# Editing a nanobody against FliT

The target is the flagellar biosynthesis protein FliT from Lonsdalea.

Target sequence: MEASKSVLACYQQILELSDRMLALAKKTKWAELIEVEQLYLEAVGLLPGLIEYNNKVSSVEQRRIKQCLDTILENETLITQLLESRMNELRGLIGQSVRQQSVNAAYHKFADGDSMLPGGGKE

Starting nanobody, numbered sequentially along its chain: QVQLQESGGGLVQAGGSLRLSCAASGSTTRWIDQGWYRQAPGKQRELVAVINRAVIFTADSVKGRFTISRDNAKNTVYLQMDSLRPEDTAVYYCNAMENRYADLLYWGQGTQVTVSS

Predicted starting complex, target first:
Amino acid sequence: MEASKSVLACYQQILELSDRMLALAKKTKWAELIEVEQLYLEAVGLLPGLIEYNNKVSSVEQRRIKQCLDTILENETLITQLLESRMNELRGLIGQSVRQQSVNAAYHKFADGDSMLPGGGKE
Amino acid sequence: QVQLQESGGGLVQAGGSLRLSCAASGSTTRWIDQGWYRQAPGKQRELVAVINRAVIFTADSVKGRFTISRDNAKNTVYLQMDSLRPEDTAVYYCNAMENRYADLLYWGQGTQVTVSS
Repeated sequence: MEASKSVLACYQQILELSDRMLALAKKTKWAELIEVEQLYLEAVGLLPGLIEYNNKVSSVEQRRIKQCLDTILENETLITQLLESRMNELRGLIGQSVRQQSVNAAYHKFADGDSMLPGGGKE
Repeated sequence: QVQLQESGGGLVQAGGSLRLSCAASGSTTRWIDQGWYRQAPGKQRELVAVINRAVIFTADSVKGRFTISRDNAKNTVYLQMDSLRPEDTAVYYCNAMENRYADLLYWGQGTQVTVSS
């Protein structure tokens, strides 16, 4: 009874994809990262079924799986940090746009002859 | 100990819709990956859809008809099933993997979906 794909091979594929994702995140290639993450998520999704059907994992394989998993989790941490930094950057840009609209609104109000300046009012 | 509870299965006519829910409970609820799987009689359990952060994978056989989503505030994963077909008949299981360690893999008990023609 030879299974087609081993649990170790699945972790090795996930590791390869996670390395590719980290490289893309470091190069700020976000669109390509999303494409590779689709492949990554598919591979991760196959893992539960493989684990359910494969209960024969040697001590050597367990150690190799752990090494793969440790690196996979480290890569995900770094990718997440890079994504969070990008999201914070975008939030800052959105905040700047809102402040610019408020300045434009204040300028328009001032141009219409509102005499309450500076800090004097909102009317 | 983490517990997963599926709900929302039942009998539905072809072309109909169902929404499955999977509520998670337990002291460790930070999920990396959550998914839906199905097992038809005499077949192996197959991946239907899985979600990680905001990225989603959906199997080709159900793409465009099934949508996975997650509500982190309710610690619940959903599977919206539209345009159902008799071949979608199966027991549907939710799954959660907390750090991709094999011993942190959690399955629900399953919910039956039966689609009549």

All structures and binding effects here are computed rather than measured, and may be mistaken.

## Step 1: Phe57Tyr

Phe57, in the binder's CDR2 loop, rests against target Leu41 and Glu42. Carrying Phe57Tyr, the binder is predicted to be about as strong as the starting design, which remains the incumbent. Tyrosine keeps the packing and adds a hydrogen bond to Glu42, whose value may be offset by the cost of shedding water.

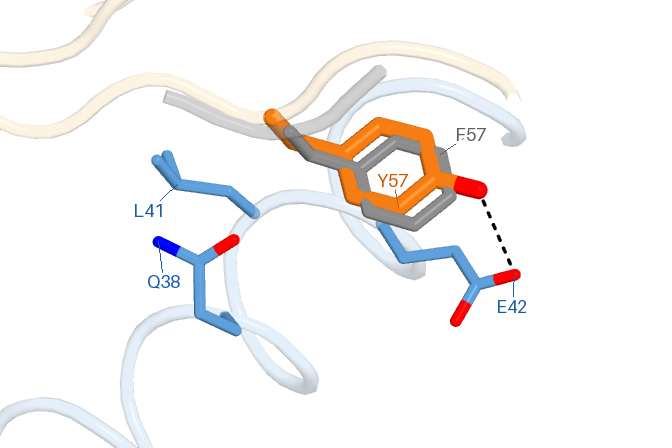
Phe57Tyr, with the old side chain in gray, the new one in orange, and target Gln38, Leu41 and Glu42 in blue. The close-ups each come from a single predicted structure, whose polar contacts are dashed; the text counts only contacts that most of the models share.

## Step 2: Arg53Phe

Arg53 in CDR2 only grazes target Thr80. The Arg53Phe variant is expected to bind less strongly and is dropped. Phenylalanine finds no lasting partner, though so faint a lost contact hardly explains the decline.

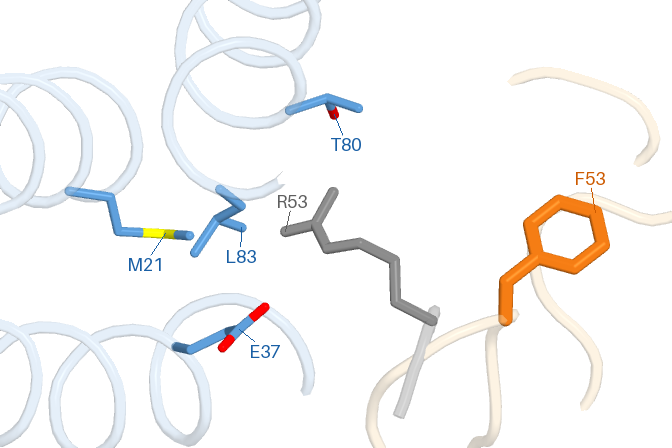
Arg53Phe with target Met21, Glu37, Thr80 and Leu83.

## Step 3: Leu105Met

Leu105 in CDR3 lies against target Pro48 and Ile51. Taken alone, Leu105Met is modelled to bind about as tightly as the incumbent, so leucine stays. Methionine meets the same partners, suggesting that either nonpolar chain can cover this patch.

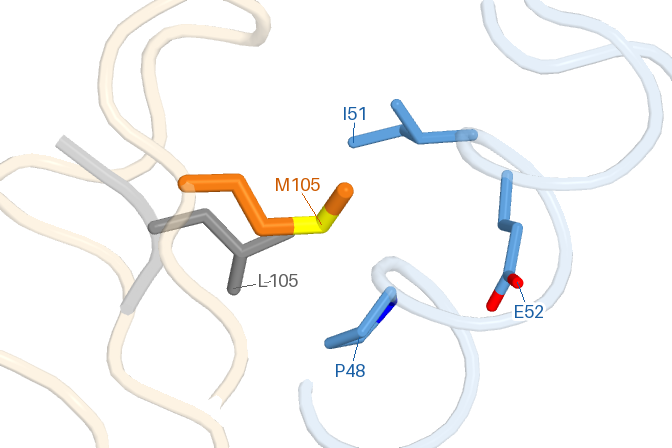
Leu105Met with target Pro48, Ile51 and Glu52.

## Step 4: Phe57Arg

A charged chain replaces the CDR2 ring that covers target Leu41 and Glu42. Phe57Arg greatly weakens predicted binding and is discarded. The variant cannot be placed reliably on the target, so its contacts are unknown; losing the ring's packing is a plausible cause.

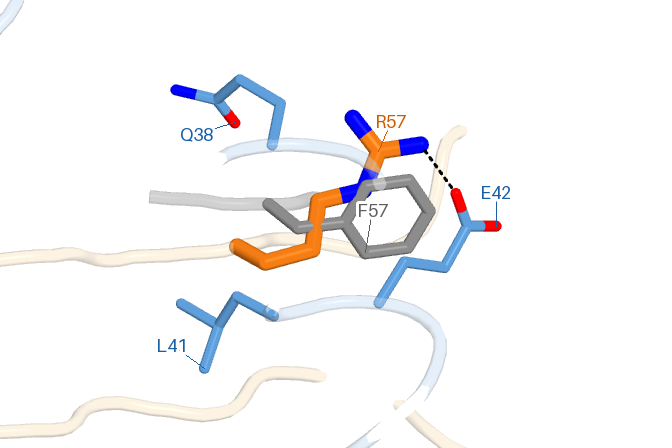
Phe57Arg with target Gln38, Leu41 and Glu42.

## Step 5: Phe57Leu

The same ring over target Leu41 and Glu42 now becomes a branched nonpolar chain. Carrying Phe57Leu, the binder is predicted to be far weaker than the incumbent, and phenylalanine stays. Again no dependable binding arrangement emerges. Since tyrosine is tolerated while leucine and arginine are not, the site seems to need a flat aromatic face.

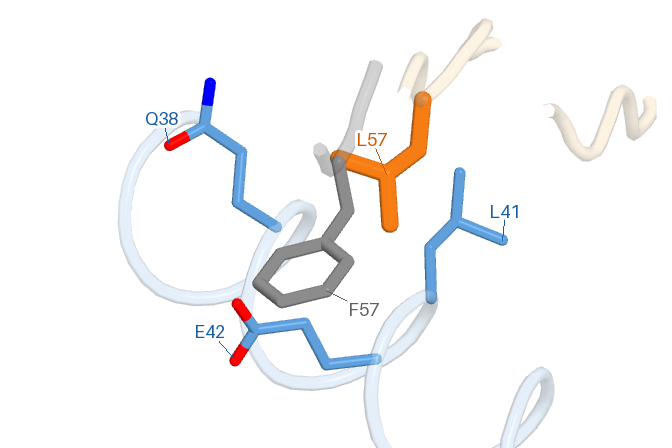
Phe57Leu with target Gln38, Leu41 and Glu42.

## Step 6: Ile56Thr

Ile56 in CDR2 hydrogen-bonds through its backbone to target Gln38. The Ile56Thr variant is expected to bind more strongly and becomes the incumbent. The same bond persists, so the contacts leave the gain unexplained. Perhaps a smaller, polar side chain suits a position that does no packing against the target.

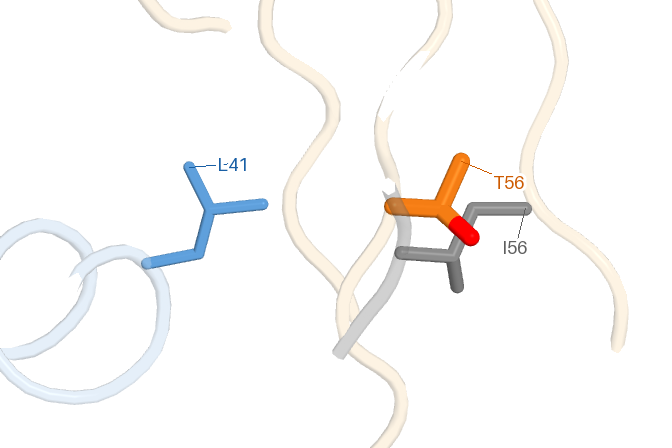
Ile56Thr with target Leu41.

## Step 7: Ile32Val

Ile32 in CDR1 brushes target Leu73 and Glu76. In the prediction, the Ile32Val variant binds about as tightly as the incumbent, and it is not kept. The shorter valine makes no consistent contact, but there was probably little to lose.

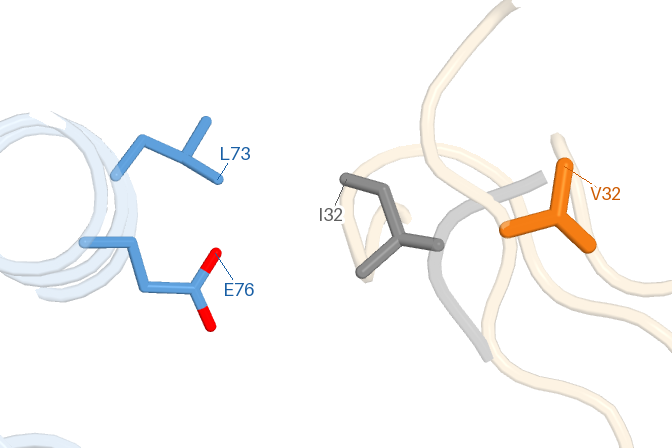
Ile32Val with target Leu73 and Glu76.

## Step 8: Val50Leu

Val50 in CDR2 lightly touches target Leu41 and Gly45. Val50Leu sharply weakens computed binding and is rejected.

Leucine packs against both residues. Elsewhere, binder Asn52 gains a hydrogen bond to target Glu37, binder Arg53 a salt bridge to target Glu76, and binder Val55 contact with target Ile34, while binder Met97 leaves target Leu47. The extra bulk may shift the nanobody on the helix, so added contacts need not mean a better fit.

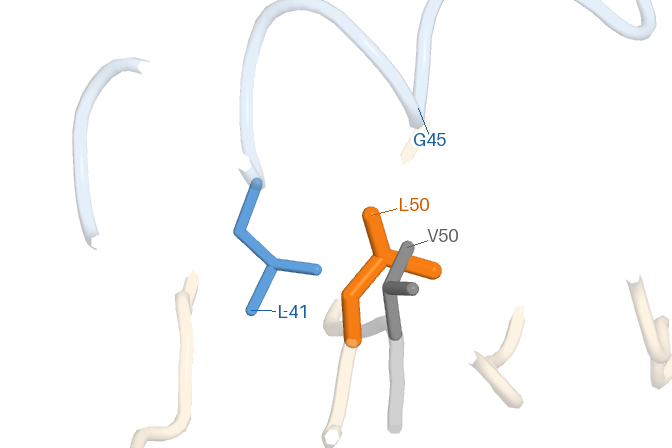
Val50Leu with target Leu41 and Gly45.

## Step 9: Met97Ile

Met97 in CDR3 sits against target Leu47 and Pro48. Carrying Met97Ile, the binder is predicted to be much weaker, and the incumbent stands.

Isoleucine retains only Pro48. Binder Thr56 loses its backbone bond to target Gln38, and binder Arg100 loses both its backbone bond to target Tyr11 and its packing against target Val44. A short, branched chain probably cannot reach where flexible methionine does, unsettling the wider interface.

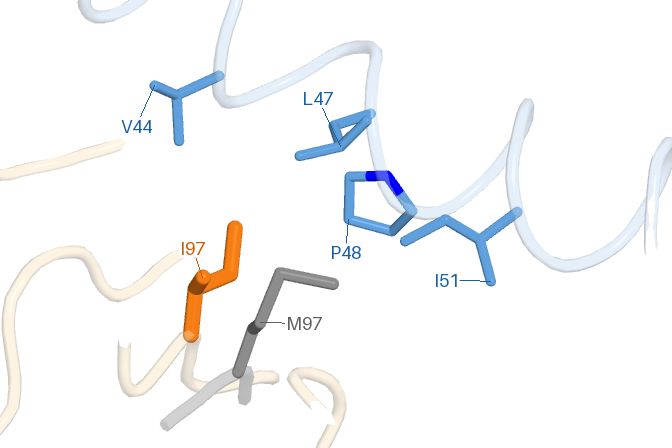
Met97Ile with target Val44, Leu47, Pro48 and Ile51.

## Step 10: Arg100Ile

Arg100 in CDR3 lies against target Tyr40, Val44, Leu47 and Leu69, forms a salt bridge with Glu76, and hydrogen-bonds through its backbone to Tyr11. The Arg100Ile variant is expected to bind far less strongly and is dropped.

Isoleucine merely skims target Tyr11, Leu47, Leu69, Ile72 and Leu73. Binder Thr56 loses its bond to target Gln38, and new salt bridges from binder Arg53 to target Glu37 and Glu76 do not compensate. Arginine likely fits because its long stem covers nonpolar surface while its tip reaches an acid.

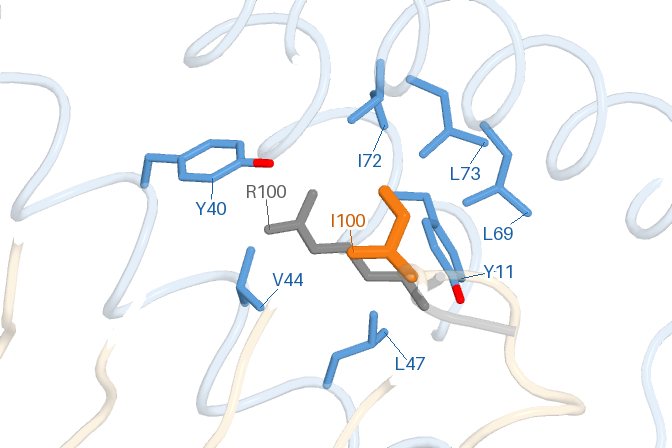
Arg100Ile with target Tyr11, Tyr40, Val44, Leu47, Leu69, Ile72 and Leu73.

## Step 11: Phe57Arg

This edit now meets a binder carrying Thr56, whose Phe57 still covers target Leu41 and Glu42. The Phe57Arg variant is modelled to bind less tightly than the incumbent and is set aside. This time arginine packs against both residues and forms a salt bridge with Glu42, but binder Thr56 loses its bond to target Gln38. A charge pair apparently cannot replace the ring's fit.

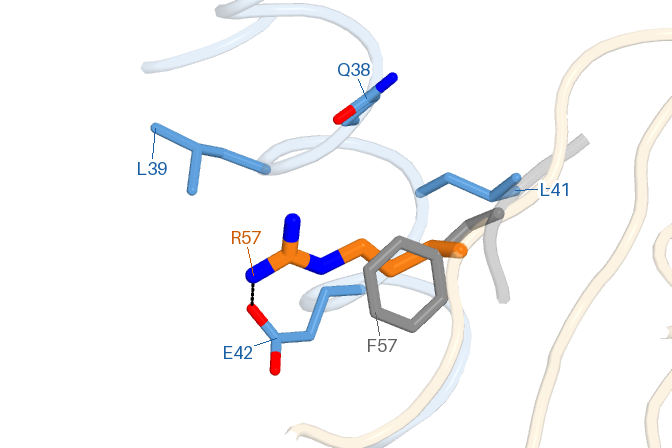
Phe57Arg with target Gln38, Leu39, Leu41 and Glu42.

## Step 12: Asn52Asp

Asn52 in CDR2 leans on target Leu41. Asn52Asp severely weakens predicted binding, so asparagine stays. No trustworthy placement is found for the variant. Aspartate has nearly the same shape, which points to charge: target acids such as Glu37 and Glu76 may repel it.

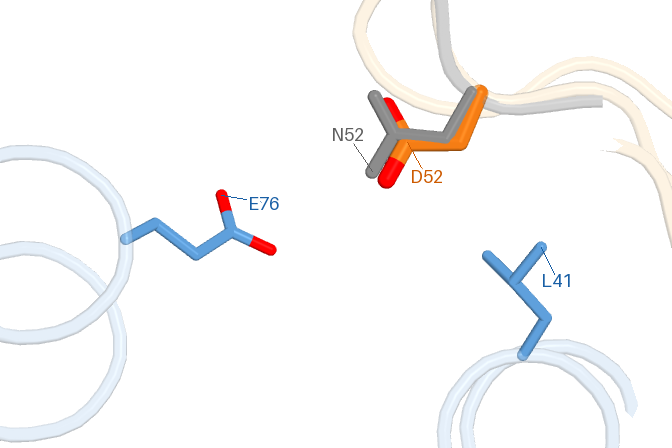
Asn52Asp, laid onto the earlier design's pose, with target Leu41 and Glu76.

## Step 13: Asn99Ala

Asn99 in CDR3 makes glancing contact with target Leu69 and Leu73. Carrying Asn99Ala, the binder is predicted to be about as strong as the incumbent, which stays. Alanine touches the same pair just as lightly, suggesting that the amide contributes little.

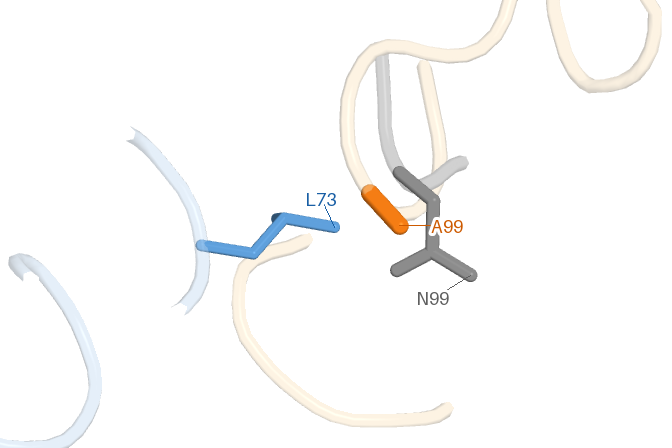
Asn99Ala with target Leu73.

## Step 14: Val55Arg

Val55 in CDR2 rests on target Glu37 and Leu41. The Val55Arg variant is expected to bind more strongly and becomes the incumbent, retaining Thr56.

Arginine packs against Glu37 and forms a salt bridge with it. Both it and binder Asn52 give up packing against target Leu41, while binder Phe57 gains target Gln38. The likely benefit is a positive charge facing an acid that valine could only touch.

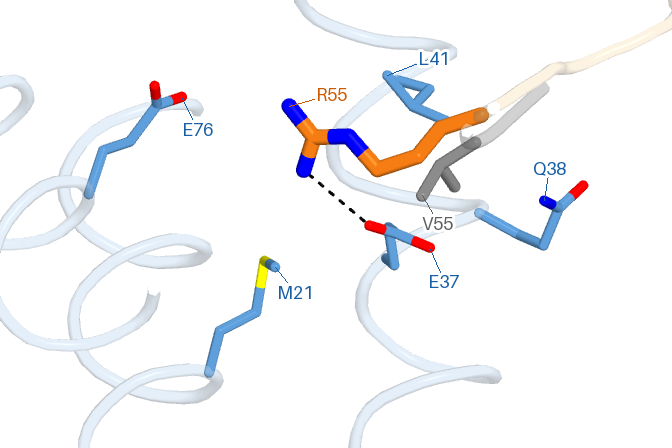
Val55Arg with target Met21, Glu37, Gln38, Leu41 and Glu76.

## Step 15: Ala102Pro

Ala102 in CDR3 contacts target Ile51. Taken alone, Ala102Pro is modelled to give tighter binding than the incumbent, and it is carried forward.

Proline reaches target Tyr11 and Ile65 as well as Ile51. Binder Trp31 settles against target Ile72 and Leu73, and binder Tyr37 gains a hydrogen bond to the backbone of target Leu46. The proline ring probably fills a nonpolar hollow and may also stiffen the loop.

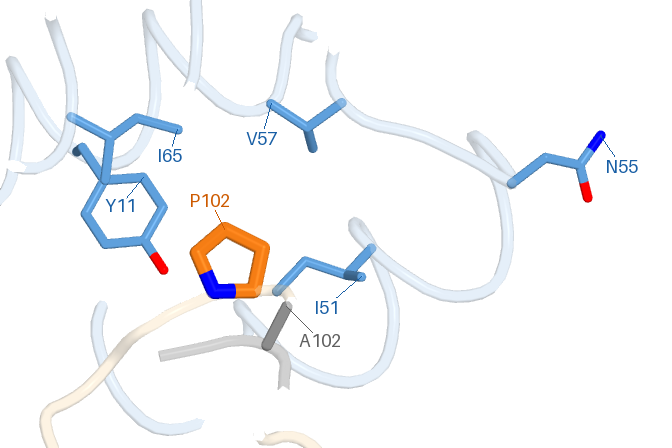
Ala102Pro with target Tyr11, Ile51, Asn55, Val57 and Ile65.

## Step 16: Arg53Pro

Arg53 in CDR2 still only grazes target Thr80. Arg53Pro greatly weakens computed binding and is rejected. Proline has no stable target contact, and the contacts just gained by binder Trp31 and Tyr37 disappear. Since phenylalanine also fares poorly here, arginine may help through loop shape or attraction to nearby acids, with proline's backbone constraint adding a further cost.

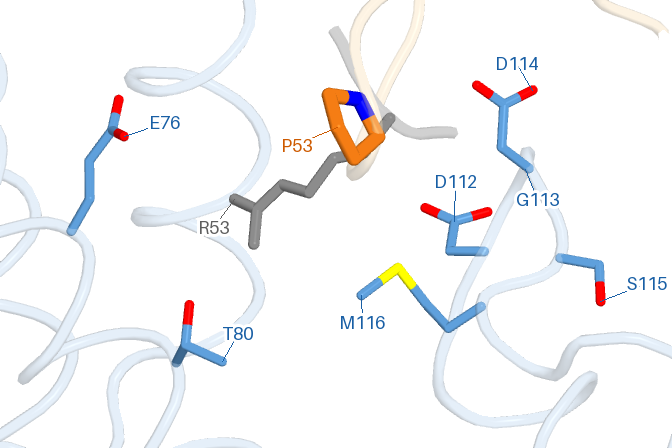
Arg53Pro with target Glu76, Thr80 and Asp112 through Met116.

## Step 17: Pro102Thr

Pro102 in CDR3 nestles against target Tyr11, Ile51 and Ile65. Carrying Pro102Thr, the binder is predicted to be weaker than the incumbent, so proline stays.

Threonine loses Ile65. Binder Arg100 gains packing against target Tyr40, but binder Trp31 leaves target Ile72, and binder Tyr37 loses its bonds to the target backbone at Leu46 and Gly49. Proline's advantage over both alanine and threonine suggests that its ring shape and rigidity matter.

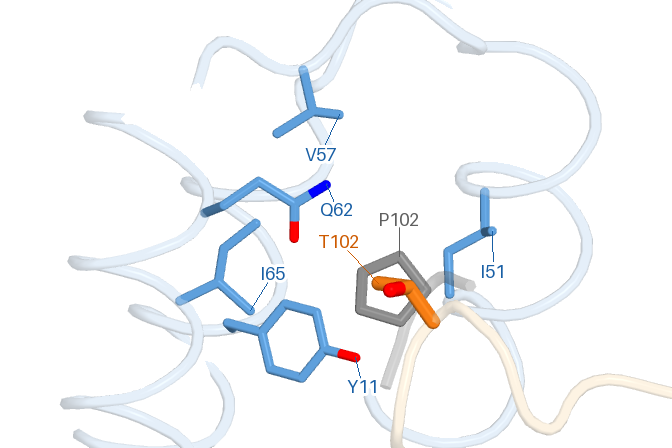
Pro102Thr with target Tyr11, Ile51, Val57, Gln62 and Ile65.

## The design with Val55Arg, Ile56Thr and Ala102Pro

The best design overall carries these three edits. It is predicted to bind far more strongly than the starting nanobody, and its interface is modelled with confidence.

Final sequence: QVQLQESGGGLVQAGGSLRLSCAASGSTTRWIDQGWYRQAPGKQRELVAVINRARTFTADSVKGRFTISRDNAKNTVYLQMDSLRPEDTAVYYCNAMENRYPDLLYWGQGTQVTVSS

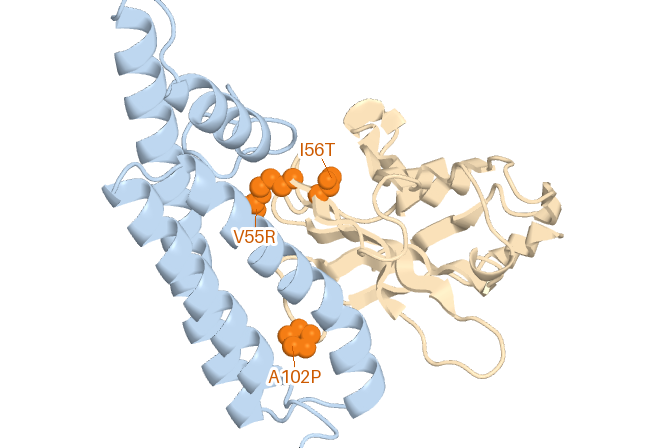
The final complex, with the target in pale blue, the binder in pale orange, and the side chains changed by Val55Arg, Ile56Thr and Ala102Pro as orange spheres.

## What FliT wants from a binder

The predictions favor covering the target's helical face from Leu41 to Ile51 with closely fitted side chains, and meeting its Glu37 and Glu76 with positive charge.

In the binder's CDR2, they favor an aromatic ring at 57, compact valine at 50, neutral asparagine at 52 and threonine at 56. Arginine is preferred at 55, where it reaches both acids in the final model. In CDR3, they favor flexible methionine at 97, arginine at 100 and proline at 102, with leucine or methionine at 105. Binder Trp31 and Tyr37 add packing and hydrogen bonds, though no edit tests them.

The predictions argue against removing the ring at 57, enlarging 50, placing an acid at 52, or using isoleucine at 97 or 100. Light contact is no guarantee that a position is free to change: binder positions 32 and 99 tolerate trimming, but Arg53 is best left in place.